User: The site on this target, the sulfurtransferase TusA, includes a loop cysteine with a proline right beside it. I want to follow how substitutions affect a nanobody aimed there.
Target sequence: MSMQVAKTLDLKGLSCPLPIVKTAQAIKELASGQLIEALATDPGSVADFNAWCRSTGNELVEQTEQDGVFRFVIRKK
Starting nanobody: EVQLAESGGGLVEPGGSLRLSCAASGRVDSAFSIGWGRQAPGKQRELVATILFYGRLYYVDSVKGRFTISRDNAKNTVYLQMNSLKPEDTAVYYCNAFTFDPDDDLYDSWGQGTQVTVSS

Backbone model:
Amino acid sequence: MSMQVAKTLDLKGLSCPLPIVKTAQAIKELASGQLIEALATDPGSVADFNAWCRSTGNELVEQTEQDGVFRFVIRKK
Amino acid sequence: EVQLAESGGGLVEPGGSLRLSCAASGRVDSAFSIGWGRQAPGKQRELVATILFYGRLYYVDSVKGRFTISRDNAKNTVYLQMNSLKPEDTAVYYCNAFTFDPDDDLYDSWGQGTQVTVSS
Repeated sequence: MSMQVAKTLDLKGLSCPLPIVKTAQAIKELASGQLIEALATDPGSVADFNAWCRSTGNELVEQTEQDGVFRFVIRKK
Repeated sequence: EVQLAESGGGLVEPGGSLRLSCAASGRVDSAFSIGWGRQAPGKQRELVATILFYGRLYYVDSVKGRFTISRDNAKNTVYLQMNSLKPEDTAVYYCNAFTFDPDDDLYDSWGQGTQVTVSS
């Protein structure tokens, strides 16, 4: 199933909390219901994105990992 | 806005210890994270240790097991205990916070920095 994302963020190599910080900045540009994709390599991003989505109401639609890269697809509330 | 003031830097021999303090004031309860970054000569600033709003701690790999971040909520003070210091830890250390204001604007705050020098 393909998902159409409005924006993809390359956050590989960035340390906590920067993957969340940059995603929070970018998602402000999106309309409600649109998707943002974040690619990160910090393993702590898994917990951080889950906590951030829970606290803001944004929906974590997909979370995968391949070759040390964590992929998050988030729907803006 | 959050204001940050560091103290505790200095000159130390390899294997030694230092404890950095960061006094935070202002809208501290809006902080998404608070912690420490450092910048060595000729290098980019890097985040070293962070406490996130939900309690998770982050350390960069090069300091795991040697540095401990902690917070005294009553004093709004964050500490970085640095043990087993190495010459490669030489840097200016900055207290840092990322905050969301009520209008969902995100911004970062950095202190003025405190020098840590590890040399023989």
How do the two meet?

Advisor: Every structure and binding effect here is computed, not measured. Numbering is sequential along each chain, with no antibody scheme. The target's Cys16 and Pro17 lie beside two helices, one bearing Ile20, Val21, Gln25 and Lys28, the other Asp48, Ala51 and Trp52. The binder's CDR2 faces Cys16 and the second helix, CDR3 follows the first, and CDR1 reaches between them. Each mutant is compared with the working design, the best so far.

User: What happens with binder phenylalanine 32 to leucine plus leucine 106 to phenylalanine?

Advisor: Predicted affinity falls. Phe32 in CDR1 rests against the target's Ile20 and Trp52, and Leu106 in CDR3 against its Gln25. The mutant has no reliable placement, so its contacts are unknown, and either substitution could be responsible.

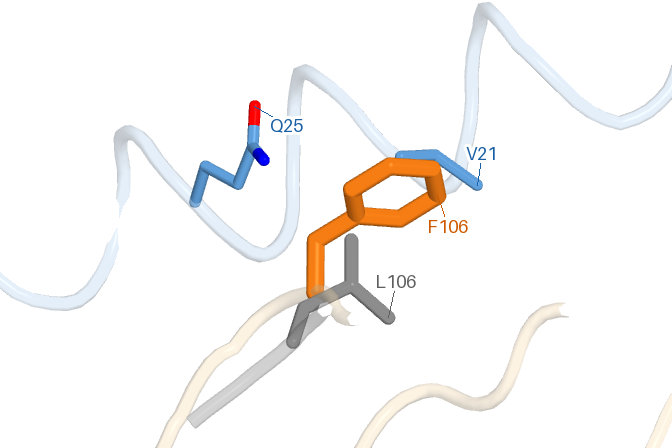
Leucine 106 to phenylalanine near target Val21 and Gln25, with the old side chain gray, the new one orange and target residues blue, as in all close-ups. Here and below, any dashes link polar atoms that lie close in one sampled model; a bond that most other predictions lack is treated as absent in the text.

User: And arginine 56 to threonine, in CDR2?

Advisor: Predicted binding is weaker. Arg56 lies against the target's Gly44 and forms a salt bridge with its Asp48. Short, neutral threonine only grazes Asp48 and Ala51, and the binder shifts, trading several contacts for others. Losing the charge pair is a likely cause.

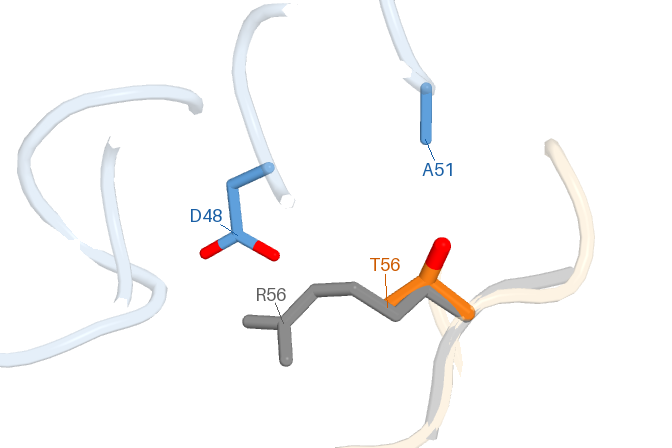
Arginine 56 to threonine, with target Asp48 and Ala51.

User: What about tyrosine 54 to phenylalanine?

Advisor: The modelled interface deteriorates. Tyr54 in CDR2 contacts the target's Ala47, Asp48 and Ala51, hydrogen bonding to both the backbone and side chain of Asp48. Phenylalanine loses those bonds and settles against target Ile20, Ala51 and Trp52, while neighboring binder residues lose contacts. The hydroxyl appears to help hold the loop in place.

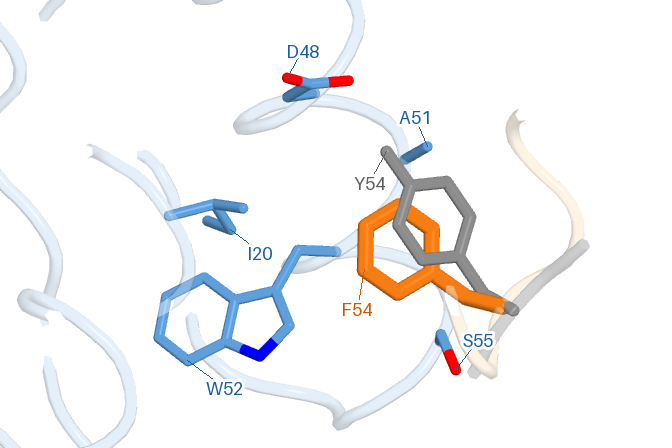
Tyrosine 54 to phenylalanine, with target Ile20, Asp48, Ala51 and Trp52.

User: How does leucine 52 to arginine fare alongside phenylalanine 53 to asparagine?

Advisor: The pair lowers predicted affinity. In CDR2, Leu52 touches the target's Cys16, and Phe53 covers its Ala51 and Ser55. Both hydrophobic side chains become polar, which may suit these surfaces poorly, but the binder's position is uncertain and the effects cannot be separated.

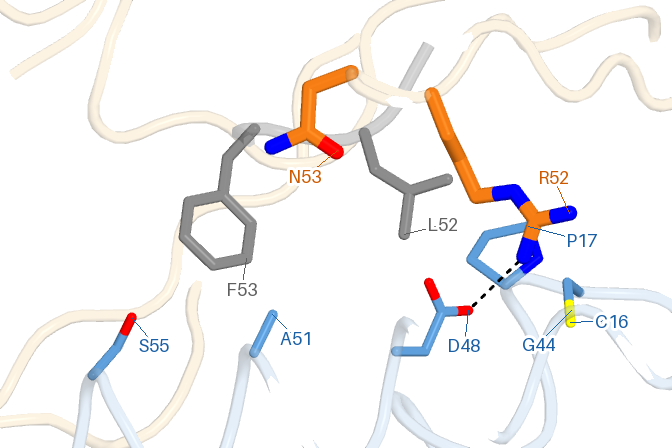
Leucine 52 to arginine and phenylalanine 53 to asparagine, with target Cys16, Asp48, Ala51 and Ser55.

User: What does leucine 106 to tyrosine do?

Advisor: Predicted binding is much weaker, with no dependable binding geometry. A ring may fit badly where leucine meets the target's Gln25, which would also agree with the earlier mutant containing Phe106.

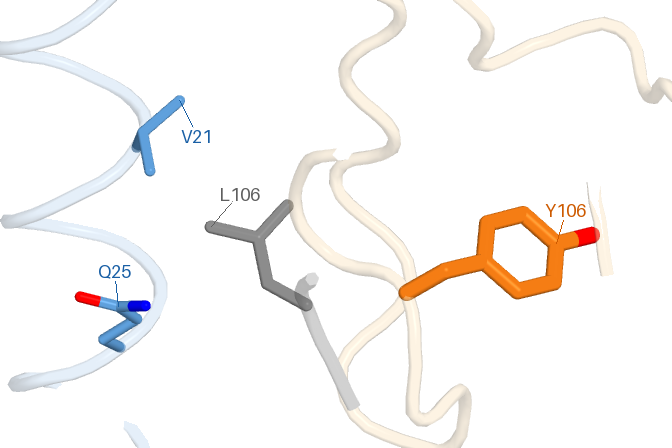
Leucine 106 to tyrosine, with target Val21 and Gln25.

User: Suppose phenylalanine 32 and leucine 52 both go to arginine.

Advisor: Predicted affinity falls sharply, and the model cannot place the binder with confidence. The original residues cover the target's Ile20, Trp52 and Cys16. Burying charges on that nonpolar surface is probably costly, though each arginine's share is unknown.

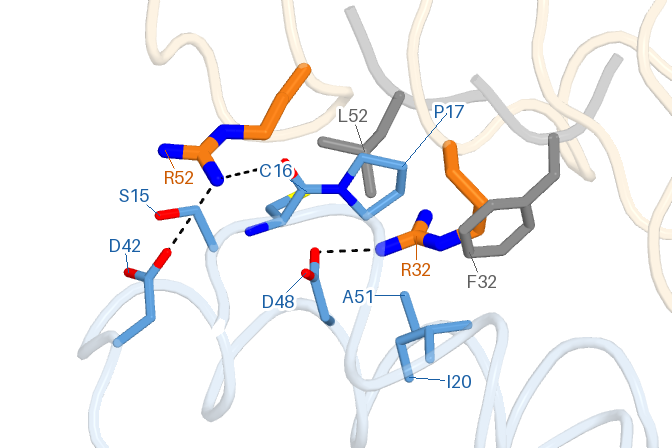
Phenylalanine 32 to arginine and leucine 52 to arginine, with target Cys16, Pro17, Ile20 and Asp48.

User: And phenylalanine 32 to tyrosine?

Advisor: The modelled interface deteriorates badly, leaving no trustworthy arrangement. The only addition is a hydroxyl, which may lack room or a bonding partner beside the target's Ile20 and Trp52. With the leucine and arginine mutants, this suggests a preference for an unadorned aromatic ring.

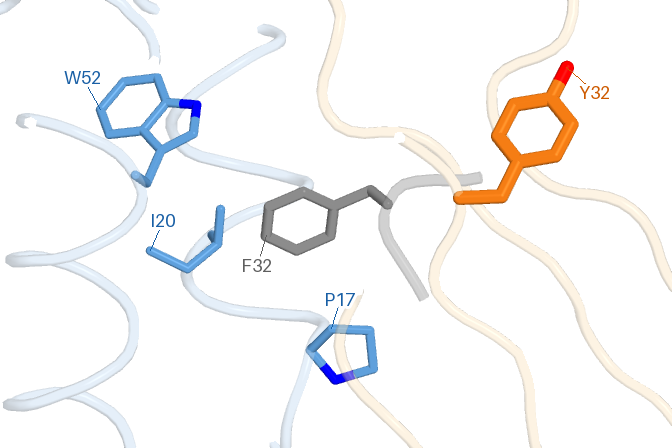
Phenylalanine 32 to tyrosine, with target Pro17, Ile20 and Trp52.

User: What comes of arginine 56 to lysine?

Advisor: Predicted binding is weaker, and the docking is uncertain. Lysine keeps the positive charge, so charge alone seems insufficient. Arginine's reach and flat guanidinium group may fit the target's Gly44 and Asp48 in a way neither lysine nor threonine can.

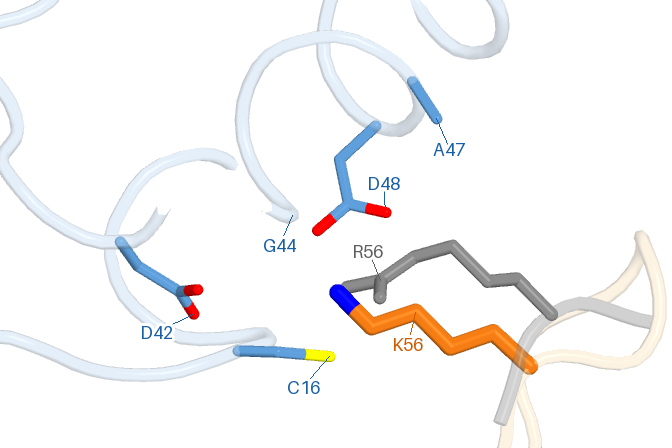
Arginine 56 to lysine, with target Asp42, Gly44 and Asp48.

User: How about leucine 52 to phenylalanine?

Advisor: Predicted affinity drops steeply, and no convincing complex emerges. Both residues are hydrophobic, so shape is the likelier problem: the space by the target's Cys16 may not accommodate a rigid ring.

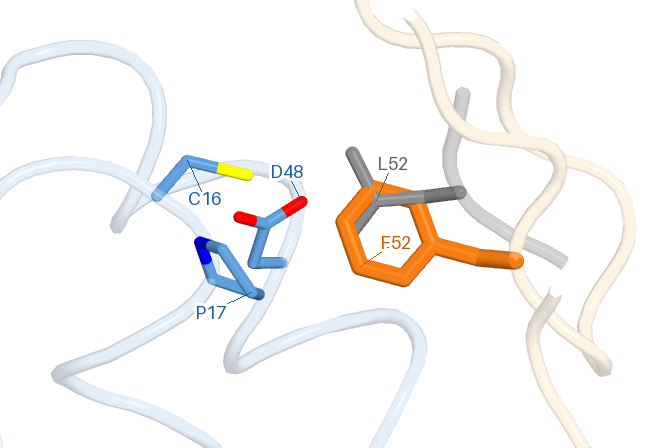
Leucine 52 to phenylalanine, with target Cys16, Pro17 and Asp48.

User: In CDR3, what about aspartate 104 to leucine?

Advisor: Predicted binding is far weaker, with the binder's placement unresolved. Asp104 hydrogen bonds to the target's Lys28 through its backbone, which leucine also has, so the contacts do not explain this. Aspartate may help shape the loop.

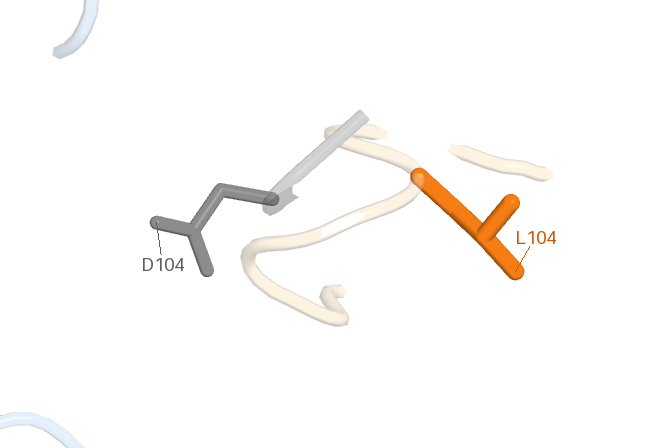
Aspartate 104 to leucine, with no target residue near enough to draw.

User: And leucine 52 to serine?

Advisor: The modelled interface deteriorates. Serine makes no lasting contact with the target, giving up leucine's hold on Cys16. Binder Tyr54 also loses target Ala47, although binder Leu106 gains target Ala24. Serine seems too small where phenylalanine seems too bulky.

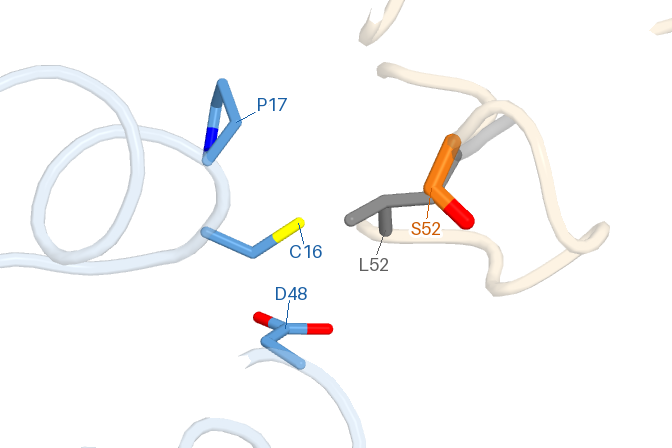
Leucine 52 to serine, with target Cys16, Pro17 and Asp48.

User: What of leucine 52 to tyrosine with phenylalanine 98 to tryptophan?

Advisor: There is a large fall in predicted affinity, and no reliable placement. These substitutions enlarge both the residue on the target's Cys16 and the CDR3 residue on its Pro17 and Val21. A ring at binder position 52 fares badly alone, so tryptophan's own effect remains open.

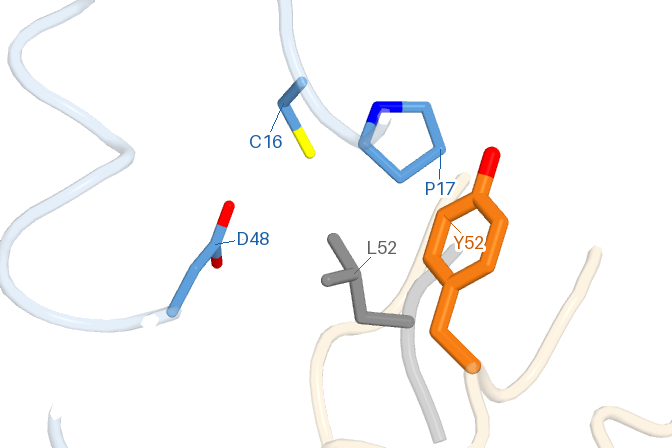
Leucine 52 to tyrosine, with target Cys16, Pro17 and Asp48.

User: How does aspartate 105 to asparagine fare?

Advisor: Predicted affinity rises, and this mutant becomes the working design. The salt bridge from Asp105 to the target's Lys28 gives way to a hydrogen bond, and the backbone of binder Asp103 gains another to that lysine. Exposed salt bridges often contribute little, and removing one charge from three consecutive aspartates may ease repulsion within CDR3.

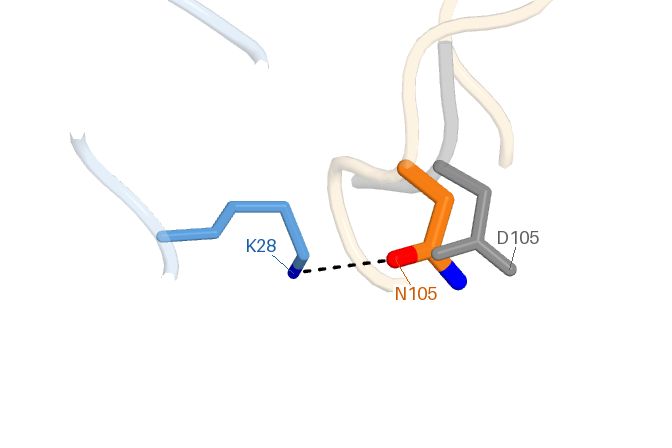
Aspartate 105 to asparagine, with target Lys28.

User: From there, what about aspartate 104 to tyrosine?

Advisor: Predicted binding is much weaker, and the mutant has no well-defined position. Asp104 only brushes the target's Lys28 in the working design, so direct contact explains little. As with leucine, a larger, uncharged side chain may disturb the loop.

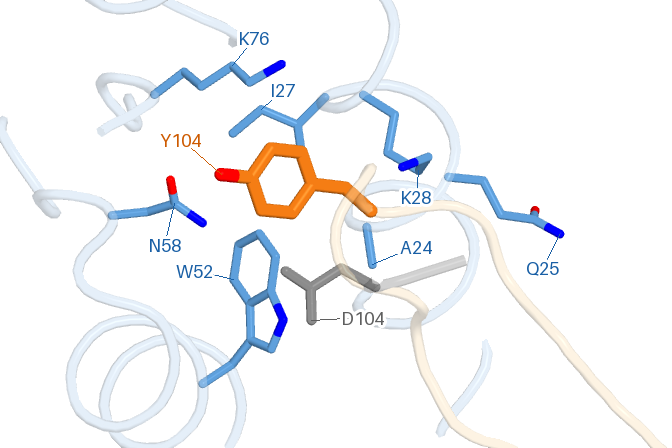
Aspartate 104 to tyrosine, with target Gln25, Lys28 and Trp52.

User: And tyrosine 58 to histidine together with phenylalanine 98 to tyrosine?

Advisor: The modelled interface improves, and both substitutions join Asn105 in the working design. His58 in CDR2 keeps tyrosine's contact with the target's Cys16 but loses its packing and hydrogen bond with Ser15. Tyr98 keeps target Pro17 and Val21 and adds Leu18. Elsewhere, binder Phe53 trades target Ser55 for Trp52 and binder Phe100 gains target Gln25, while binder Phe32 and Leu47 lose target Pro17 and Leu18 respectively. The ring's wider coverage at position 98 may help, but neither substitution can be credited alone.

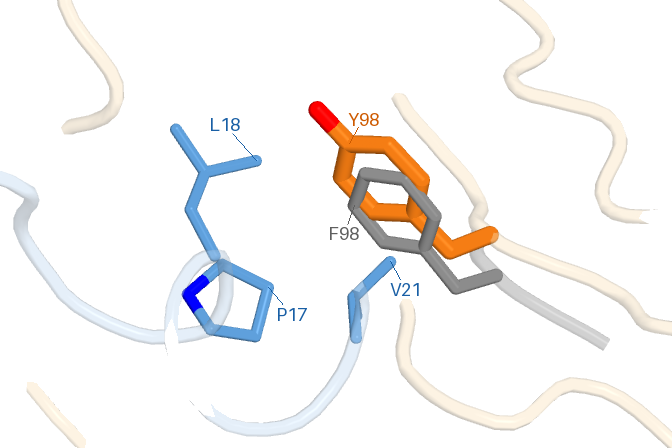
Phenylalanine 98 to tyrosine, with target Pro17, Leu18 and Val21.

User: What does aspartate 103 to glutamate do?

Advisor: Predicted affinity is essentially unchanged, and the working design keeps aspartate. The backbone hydrogen bond to the target's Lys28 fades to a glancing touch, suggesting that this bond matters little by itself.

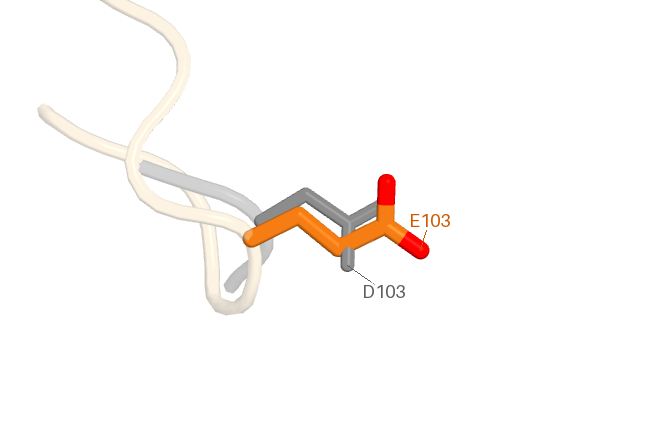
Aspartate 103 to glutamate, with no target residue near enough to draw.

User: And aspartate 103 to glutamate combined with aspartate 104 to tyrosine?

Advisor: The modelled interface deteriorates greatly, so neither is kept. Both aspartates touch the target's Lys28 in the working design, while neither replacement holds a consistent target contact. Binder Tyr98 also loses target Leu18. Given the single mutants, tyrosine is the likelier cause.

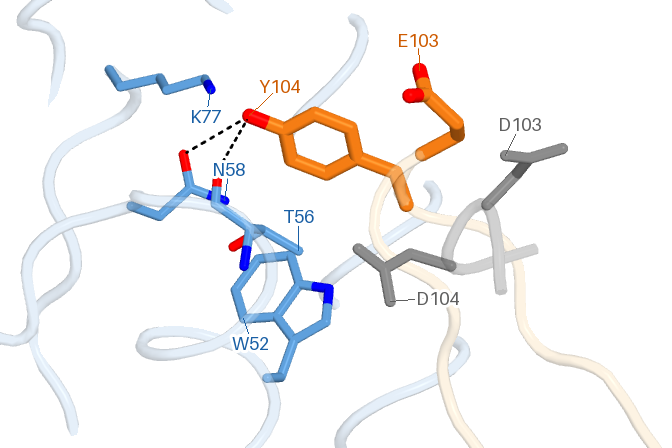
Aspartate 103 to glutamate and aspartate 104 to tyrosine, with target Trp52, Thr56, Asn58 and Lys77.

User: Which design is best overall?

Advisor: The one carrying tyrosine 58 to histidine, phenylalanine 98 to tyrosine and aspartate 105 to asparagine. Its predicted binding is much stronger than the starting nanobody's, and its interface is modelled with confidence.
Final sequence: EVQLAESGGGLVEPGGSLRLSCAASGRVDSAFSIGWGRQAPGKQRELVATILFYGRLHYVDSVKGRFTISRDNAKNTVYLQMNSLKPEDTAVYYCNAYTFDPDDNLYDSWGQGTQVTVSS

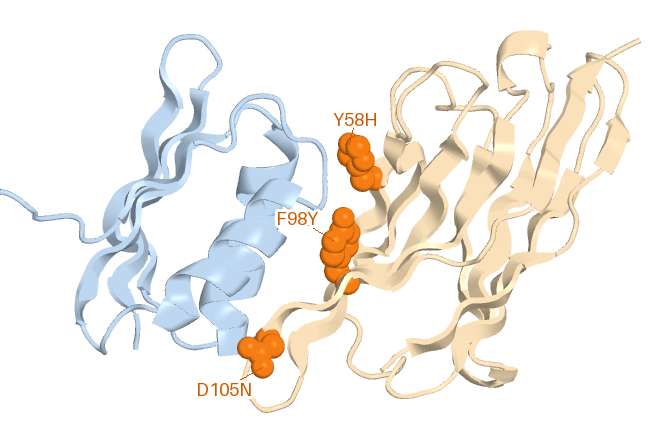
The final complex, target in pale blue and binder in pale orange, with side chains that differ from the start as orange spheres.

User: So what does this target want from a binder?

Advisor: The predictions favor closely fitted hydrophobic side chains at the center: binder Phe32 on target Ile20, Val21 and Trp52, and a medium-sized aliphatic Leu52 on target Cys16. At the target's Asp48, they favor the binder's hydrogen-bonding Tyr54 and salt-bridging Arg56. Binder Tyr98, over target Pro17, Leu18 and Val21, is favored in combination with His58 beside target Cys16. Binder Phe53 and Phe100 add ring contacts with the helices, though neither is varied alone. Near the target's Gln25 and Lys28, the preference is for Leu106, a neutral polar Asn105 and a retained Asp104, with either acidic residue tolerated at 103.

The predictions disfavor rings at binder positions 52 and 106, serine at 52, adding a hydroxyl at 32 or removing it at 54, threonine or lysine at 56, and large hydrophobic residues at 104.